Interviewer: What chemical problem does this site pose?

Designer: The target, a peptidoglycan binding-like domain-containing protein from Lactococcus, mixes oily and aromatic side chains with polar groups and exposed loop backbone. A binder has to cover the nonpolar surface while offering hydrogen bonds to the polar groups it takes out of water.

Interviewer: The target sequence is: MKYSTVNLADLFAKNGLKKVYSGPTAGAKNWRGYGFALMSIGSDMSSSAGDNGHVGLITPDGSFYNTTATDWLNGKTFLKNNAVQVAPWSAYTVVTRLKAHTEIWALPESTSKLVVDGYDGIATWKAVQTYLNSIGYHLDVDGIPAVNTIKALQQALNAKLKINLVIDGIAGSQTWSALQRLLGTPVDGIKSKPSQMIMAMQKALNNGKNWI

The starting minibinder, of 94 residues, is: MKTEKEKKYDEVFELLLELILISFEIKSKEIKNDEDEDEVLDKLEEELEEEEEEEEEEEEEEEDEDEDEEENSSNRMLLALLRLLRYFRKRENQ

Predicted structure:
Amino acid sequence: MKYSTVNLADLFAKNGLKKVYSGPTAGAKNWRGYGFALMSIGSDMSSSAGDNGHVGLITPDGSFYNTTATDWLNGKTFLKNNAVQVAPWSAYTVVTRLKAHTEIWALPESTSKLVVDGYDGIATWKAVQTYLNSIGYHLDVDGIPAVNTIKALQQALNAKLKINLVIDGIAGSQTWSALQRLLGTPVDGIKSKPSQMIMAMQKALNNGKNWI
Amino acid sequence: MKTEKEKKYDEVFELLLELILISFEIKSKEIKNDEDEDEVLDKLEEELEEEEEEEEEEEEEEEDEDEDEEENSSNRMLLALLRLLRYFRKRENQ
Repeated sequence: MKYSTVNLADLFAKNGLKKVYSGPTAGAKNWRGYGFALMSIGSDMSSSAGDNGHVGLITPDGSFYNTTATDWLNGKTFLKNNAVQVAPWSAYTVVTRLKAHTEIWALPESTSKLVVDGYDGIATWKAVQTYLNSIGYHLDVDGIPAVNTIKALQQALNAKLKINLVIDGIAGSQTWSALQRLLGTPVDGIKSKPSQMIMAMQKALNNGKNWI
Repeated sequence: MKTEKEKKYDEVFELLLELILISFEIKSKEIKNDEDEDEVLDKLEEELEEEEEEEEEEEEEEEDEDEDEEENSSNRMLLALLRLLRYFRKRENQ
């Protein structure tokens, strides 16, 4: 078998894209950013091969790049097998027959690099909250390591290291020791100023890999 | 010297390339330079175009509620991604 049946939503998810919209096509009309629109005639965007209708790329200027035989904007038909066409995404959502369902899969956004200084300021904690949300948590991204943020961190540490921290939202020496073990820094249970543990965390966040 | 826009186009290109290679179970180490890459992509595009043409002929002969032909099979959607990849590669080289 030279190639397998493709599930694009699965490929997008495996490659770090985030589904930021799912529903009727009209609801996606004003979406802007780098992302793929995965469109269907059916009411449910099935991941099966036979029910995927159309795919194209949305860019921040509102352009939609796709390979359709129809110049729907001008009412003309082009040859099916040829060129990438560019049209306004919002206009495309109005004239397409693919009105029942669209998923938008946003490309991973480049994050600003943290200053690796060992001080866990607002920017560092926003990056932590953003990362934890990317792996299934639901935190406000406010840069404040309050109870919900620390509970999520403790849960993530327990899952990654297969340990049993008390999920109390209080970052004590046991929580810091676990984070230090994860990051491979000296394990003393203390968040110093500056902290080798925080520097390692900042580096891991900058790397963008699944460090926890 | 790349602008933020050019960096984003590079990111789109690399993602599209990785998606294509994974979809065809092609290891990236089997592609050693841009010429080998172009040959692989040309072959994949030809194979997908042949399969798409066969599917479209069958659909046009059937009475189908989806008459505007915007519906794509999984292979047609992969062909669409490949064409996007080639589009952004040509723009980058200009």

How are its variants judged?

Designer: Structures and outcomes alike are computed rather than measured, with each effect on binding inferred from a structure prediction model's assessment of the interface. Each step makes substitutions in the best binder so far, the parent, and is compared with it.

Interviewer: What happens with p.Glu11Tyr and p.Phe88Val?

Designer: The variant comes out far behind in the prediction. In the parent, Glu11 on helix 1 only grazes target Pro108, while Phe88 on helix 3 rests against target Leu57 and Tyr65. The variant cannot be placed reliably on the target. Valine may be too short to replace the ring, though the new tyrosine could also contribute.

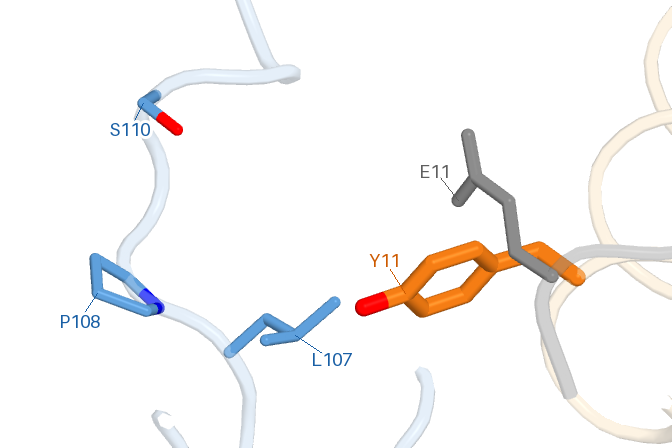
The p.Glu11Tyr substitution, with the old side chain gray, the new one orange, and target Leu107, Pro108 and Ser110 blue. In every panel, a dashed line is a polar contact in that particular model; the description keeps to bonds found in a majority of the models.

Interviewer: And p.Leu81Arg with p.Tyr87Leu?

Designer: That pair also falls far behind. Both sit on helix 3, where the parent's Leu81 meets target Leu8, Phe36 and Val55, and its Tyr87 meets target Tyr65 and Val84. No dependable binding arrangement emerges for the variant. Burying a charge among nonpolar side chains is probably costly, and losing the aromatic ring may add to that.

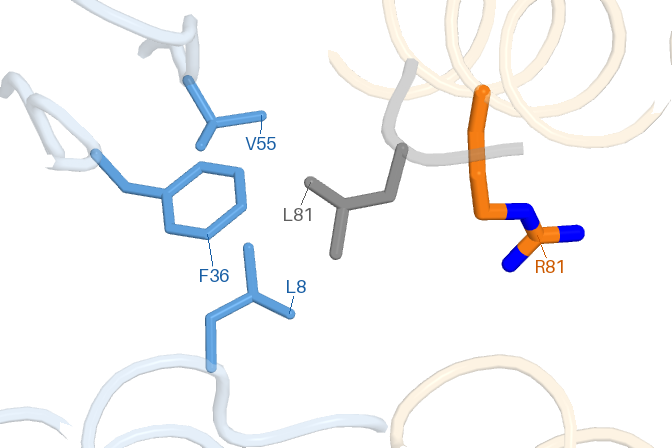
The p.Leu81Arg substitution, overlaid on the parent's pose, with target Leu8, Phe36 and Val55.

Interviewer: How do p.Ile22Val and p.Arg83Glu fare?

Designer: They come out behind. Binder Ile22 on helix 1 only brushes target Leu11 and Asn15, whereas binder Arg83 on helix 3 lies against target Thr67 and Asn81. Glutamate shortens that side chain and reverses its charge, which may matter, but the variant's placement is too uncertain to show new contacts.

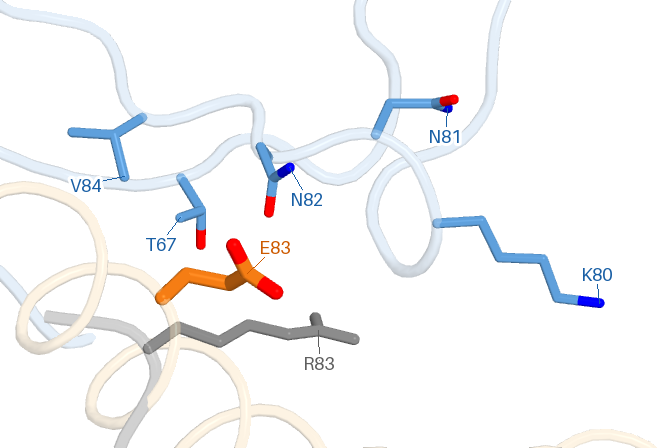
The p.Arg83Glu substitution near target Thr67, Lys80, Asn81 and Asn82.

Interviewer: What about p.Asn72Leu and p.Arg83Lys?

Designer: The prediction puts them about level with the parent, which stays. The binder shifts, and its loop residue 72 loses a faint contact with target Asn52. Binder Lys83 still reaches target Thr67, though no longer target Asn81. Lysine's length and positive charge seem to make it a tolerable replacement for arginine.

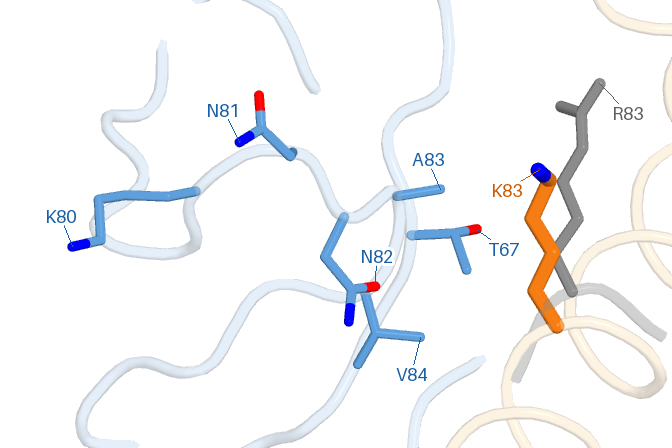
The p.Arg83Lys substitution with target Thr67, Asn81, Asn82 and Val84.

Interviewer: What follows from p.Leu16Arg and p.Phe24His?

Designer: This step lands far behind. On the parent's helix 1, Leu16 touches target Phe36 and Phe24 touches target Tyr3. Both nonpolar side chains become more polar, one of them charged, and the model cannot settle on a placement. Lost hydrophobic packing is a plausible cause, at either position or both.

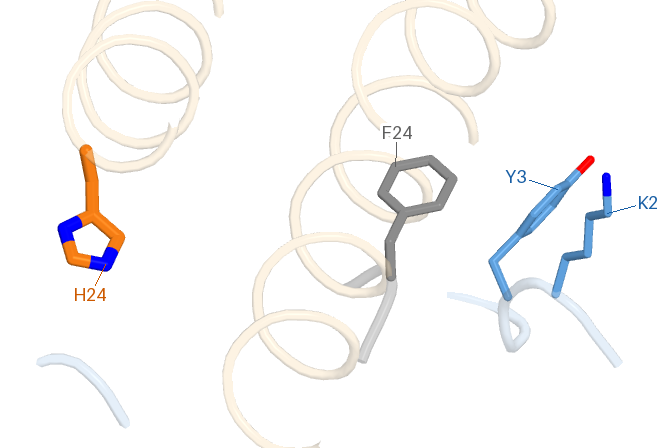
The p.Phe24His substitution, overlaid on the parent's pose, with target Lys2 and Tyr3.

Interviewer: And p.Glu11Met together with p.Glu71Arg?

Designer: They come out roughly even, so neither is kept. Binder residue 11 goes from grazing target Pro108 to resting on target Leu107. Binder loop residue 71 trades faint contacts with target Ile41, Asn52 and Gly53 for packing against target Thr5. Closer contact does not necessarily improve predicted binding.

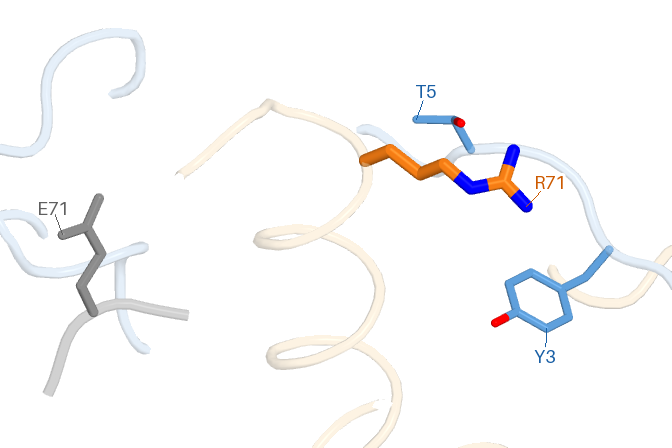
The p.Glu71Arg substitution with target Tyr3 and Thr5, the parent overlaid on the variant's pose.

Interviewer: Where do p.Glu47Gln and p.Phe88Met leave the design?

Designer: Behind the parent in the prediction. Binder Glu47 on helix 2 has no consistent target contact in this parent, so suspicion falls on removing the ring that lies against target Leu57 and Tyr65. Methionine is nonpolar but lacks a flat, rigid face. With no reliable placement for the variant, that remains an inference.

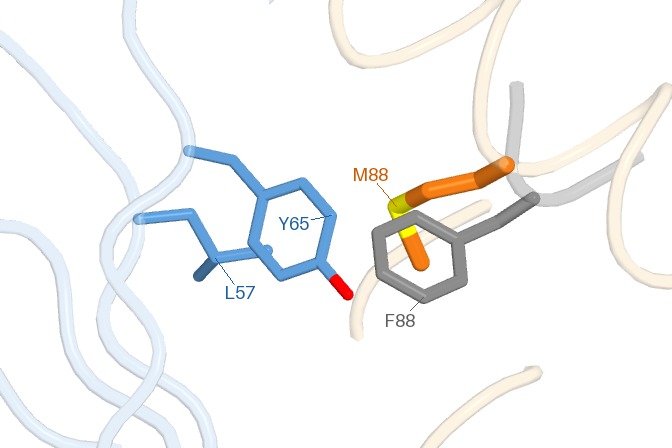
The p.Phe88Met substitution beside target Leu57 and Tyr65.

Interviewer: What of p.Leu81Trp and p.Arg83Leu?

Designer: They come out far behind, with no trustworthy bound arrangement. Tryptophan may be too bulky for the space binder Leu81 occupies against target Leu8, Phe36 and Val55. Meanwhile, leucine at binder position 83 removes a long, charged side chain from beside the target's polar Thr67 and Asn81. Either could be responsible.

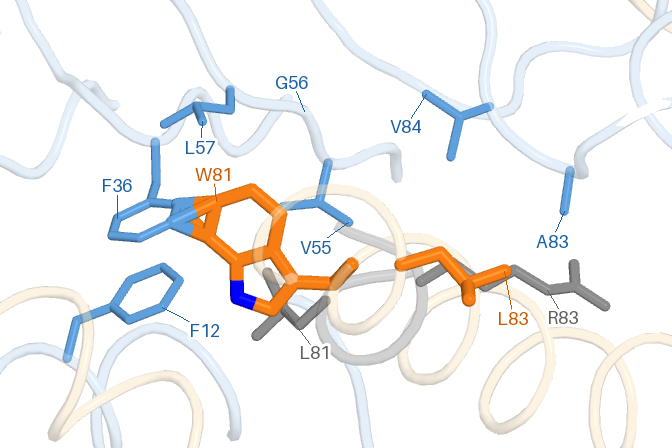
The p.Leu81Trp and p.Arg83Leu substitutions with target Phe12, Phe36, Val55, Leu57 and Val84.

Interviewer: How about p.Glu49Lys and p.Glu60Asp?

Designer: The prediction is essentially a tie, and the parent stays. Both lie on binder helix 2. Position 49 loses a glancing contact with target Asn81, and position 60 has no lasting contact before or after. The binder shifts, but these peripheral positions appear to tolerate a charge reversal and a shorter side chain.

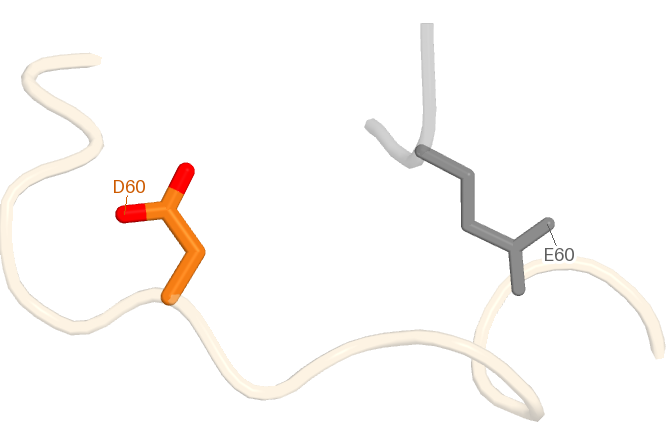
The p.Glu60Asp substitution, the parent overlaid on the variant's pose, with no target residue near enough to draw.

Interviewer: And p.Phe24Lys with p.Asn75Tyr?

Designer: That variant comes out behind. In the parent, Phe24 and the loop residue Asn75 both lean on target Tyr3. Swapping a ring for a charge and a small amide for a bulky ring could disturb that fit, although the variant's position is too uncertain to tell.

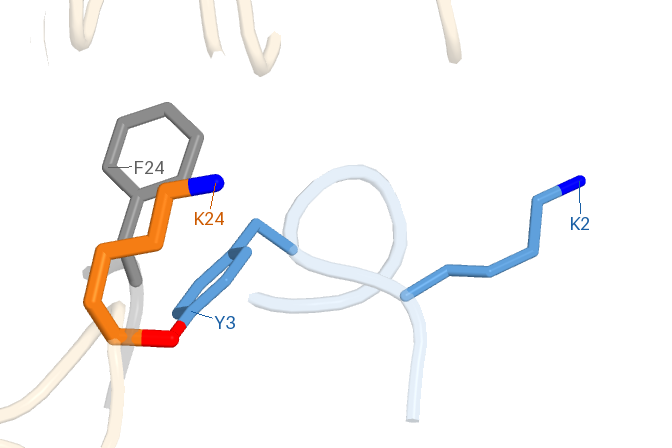
The p.Phe24Lys substitution near target Lys2 and Tyr3.

Interviewer: What happens with p.Leu19Ser and p.Glu51Gln?

Designer: The pair comes out far ahead in the prediction, and this variant becomes the parent. On helix 1, binder Leu19 lies against target Leu11, Phe12 and Asn15, whereas the smaller serine hydrogen-bonds to that asparagine. On helix 2, binder residue 51 loses its charge and goes from hydrogen-bonding with target Tyr3 to packing against it.

The binder also shifts. Its Lys5 and Glu6 now meet target Tyr34, and its Tyr9 hydrogen-bonds to that residue's backbone. Binder Lys8 leaves target Tyr34, binder Leu15 leaves target Leu17, and binder Leu81 leaves target Val55. The gain may come from this overall reseating, and neither substitution can take the credit alone.

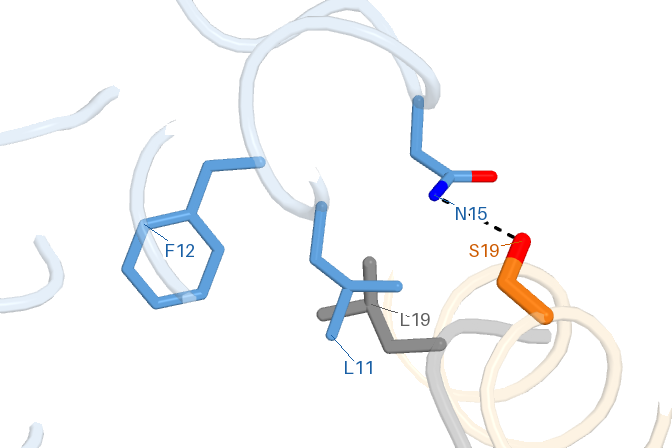
The p.Leu19Ser substitution with target Leu11, Phe12 and Asn15.

Interviewer: How do p.Ser23Ala and p.Glu55Leu compare with that parent?

Designer: They fall far behind. Binder residue 23 on helix 1 loses faint contacts with target Ser4 and Val6, while binder residue 55 on helix 2 has no stable contact either way. The binder moves, losing the packing of its Lys5 on target Tyr34 and its Ile20 on target Leu11, along with its Tyr9 hydrogen bond to the backbone of target Leu107. The local contacts do not explain so large an effect.

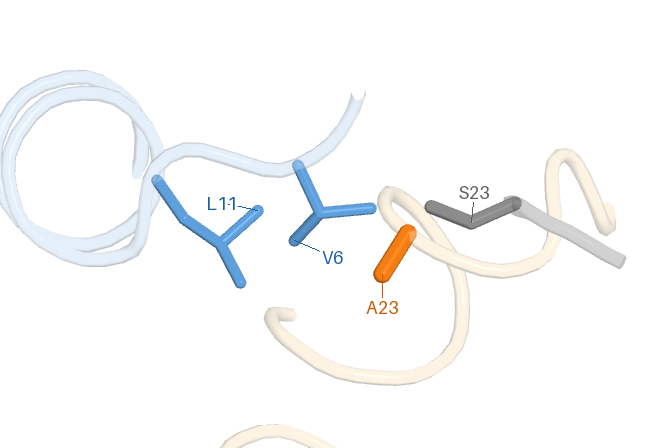
The p.Ser23Ala substitution near target Val6 and Leu11.

Interviewer: What about p.Lys8Arg and p.Ala80Ser?

Designer: This step comes out ahead, and both substitutions are carried forward. On helix 1, binder Arg8 keeps lysine's contact with target Leu107 and adds a hydrogen bond to the backbone of target Pro108. On helix 3, where alanine only skims target Val55 and Thr67, binder Ser80 hydrogen-bonds to the threonine. Elsewhere, binder Leu44 and Leu48 reach target Tyr3, and binder Asn75 bonds to the backbone of target Ser4. Both substitutions plausibly help by giving nearby polar groups a partner, but their shares cannot be separated.

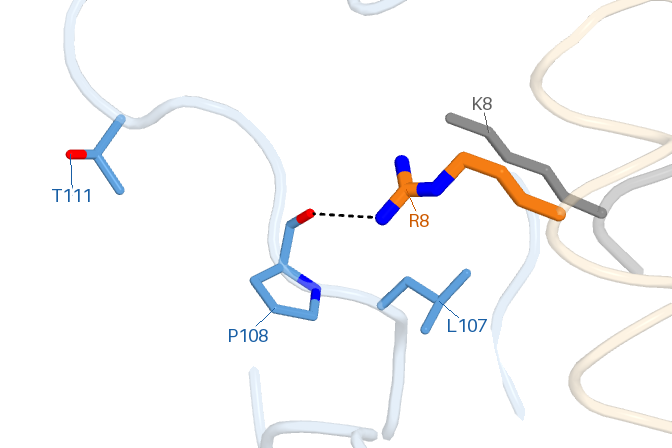
The p.Lys8Arg substitution with target Leu107, Pro108 and Thr111.

Interviewer: And p.Tyr9Met with p.Gln51Glu?

Designer: The prediction places them behind. On helix 1, binder Met9 still touches target Tyr34 and Leu107 but loses tyrosine's hydrogen bond to the latter's backbone. Binder Gln51 packs against target Tyr3 and bonds to its backbone, whereas glutamate merely grazes target Met1. Binder Phe24 and Leu44 also lose their packing on target Tyr3, and binder Glu47 its hydrogen bond to it. Both substitutions remove a side-chain hydrogen-bond donor, which may explain the setback.

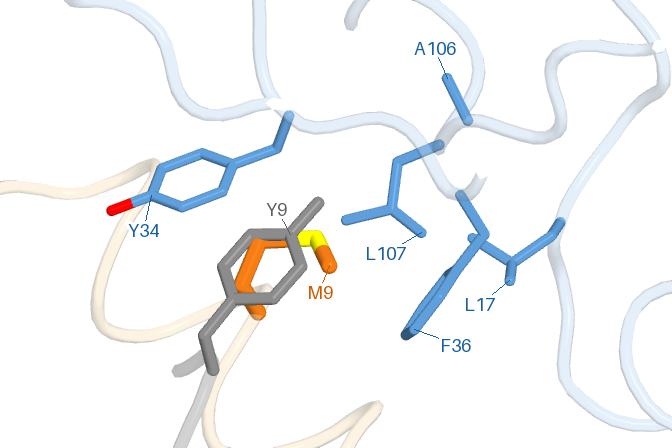
The p.Tyr9Met substitution with target Tyr34, Phe36, Ala106 and Leu107.

Interviewer: What do p.Arg8Thr and p.Leu78Arg do?

Designer: They put the variant far behind. The shorter binder Thr8 scarcely reaches target Leu107 and loses the bond to target Pro108. On helix 3, binder Leu78 contacts target Val6 and Leu8, while arginine keeps only the valine, perhaps because its charge suits that nonpolar patch poorly. The binder shifts, gaining contacts with target Thr5, Leu11 and Asn15, but its Lys5 and Glu6 leave target Tyr34 and its Ile20 leaves target Leu11.

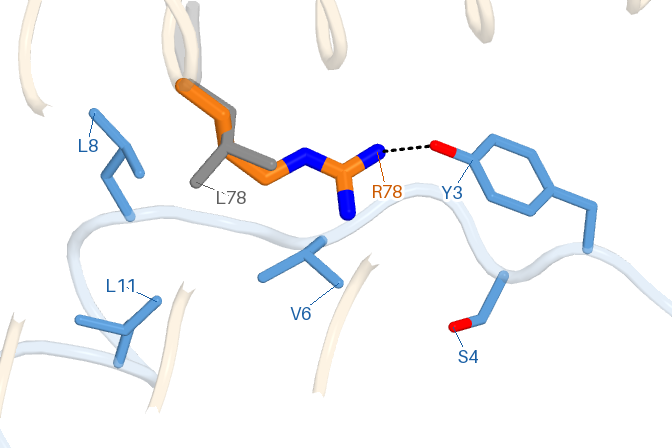
The p.Leu78Arg substitution with target Tyr3, Val6, Leu8 and Leu11.

Interviewer: How do p.Leu44Val and p.Asn75Leu fare?

Designer: They come out behind in the prediction. On helix 2, binder Val44 only brushes target Tyr3, where leucine packs against it. Binder Leu75 still touches target Thr5, as binder Ser74 now does, but it cannot make asparagine's hydrogen bonds to the backbone of target Ser4 and Val6. Shorter reach and the missing amide may both count.

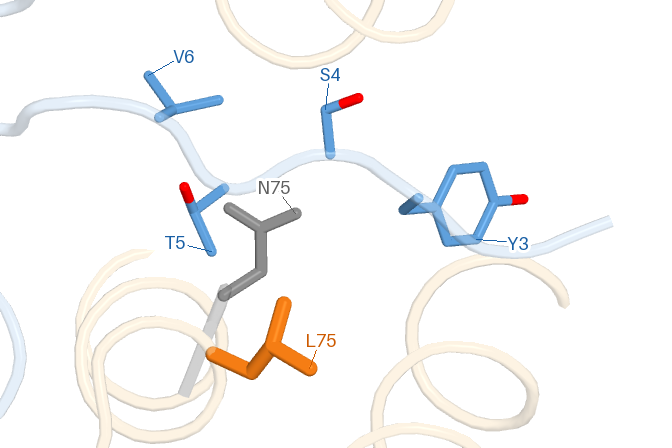
The p.Asn75Leu substitution beside target Tyr3, Ser4, Thr5 and Val6.

Interviewer: Which design is best overall?

Designer: The one carrying p.Lys8Arg, p.Leu19Ser, p.Glu51Gln and p.Ala80Ser, which comes out far ahead of the start and has a confidently predicted interface. Its sequence is: MKTEKEKRYDEVFELLLESILISFEIKSKEIKNDEDEDEVLDKLEEELEEQEEEEEEEEEEEEDEDEDEEENSSNRMLLSLLRLLRYFRKRENQ

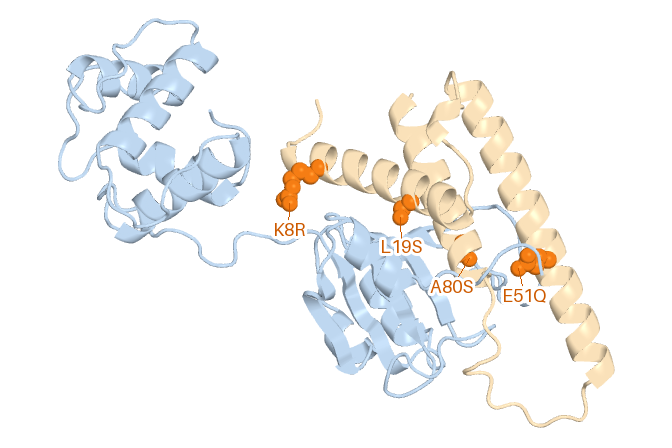
The whole final complex, with the target pale blue, the binder pale orange, and side chains that differ from the start as orange spheres.

Interviewer: So what does this target want from a binder?

Designer: The predictions favor a nonpolar center with hydrogen bonds around it, though paired substitutions leave individual preferences tentative. Binder leucines at 16, 78 and 81 cover the patch around target Leu8, Phe12 and Phe36. Binder rings at 87 and 88 meet target Tyr65, while binder Phe24, Leu44 and Leu48 gather around target Tyr3.

Around that center, the favored binder has Arg8, Tyr9, Gln51 and Asn75 bonding to the target's loop backbone. It has small hydroxyl side chains at 19 and 80 for target Asn15 and Thr67, and a long, positive side chain at 83. The predictions argue against putting charge on the central leucine positions, adding bulk at 81, removing the interface rings, or exchanging the backbone-binding side chains for ones that can only pack.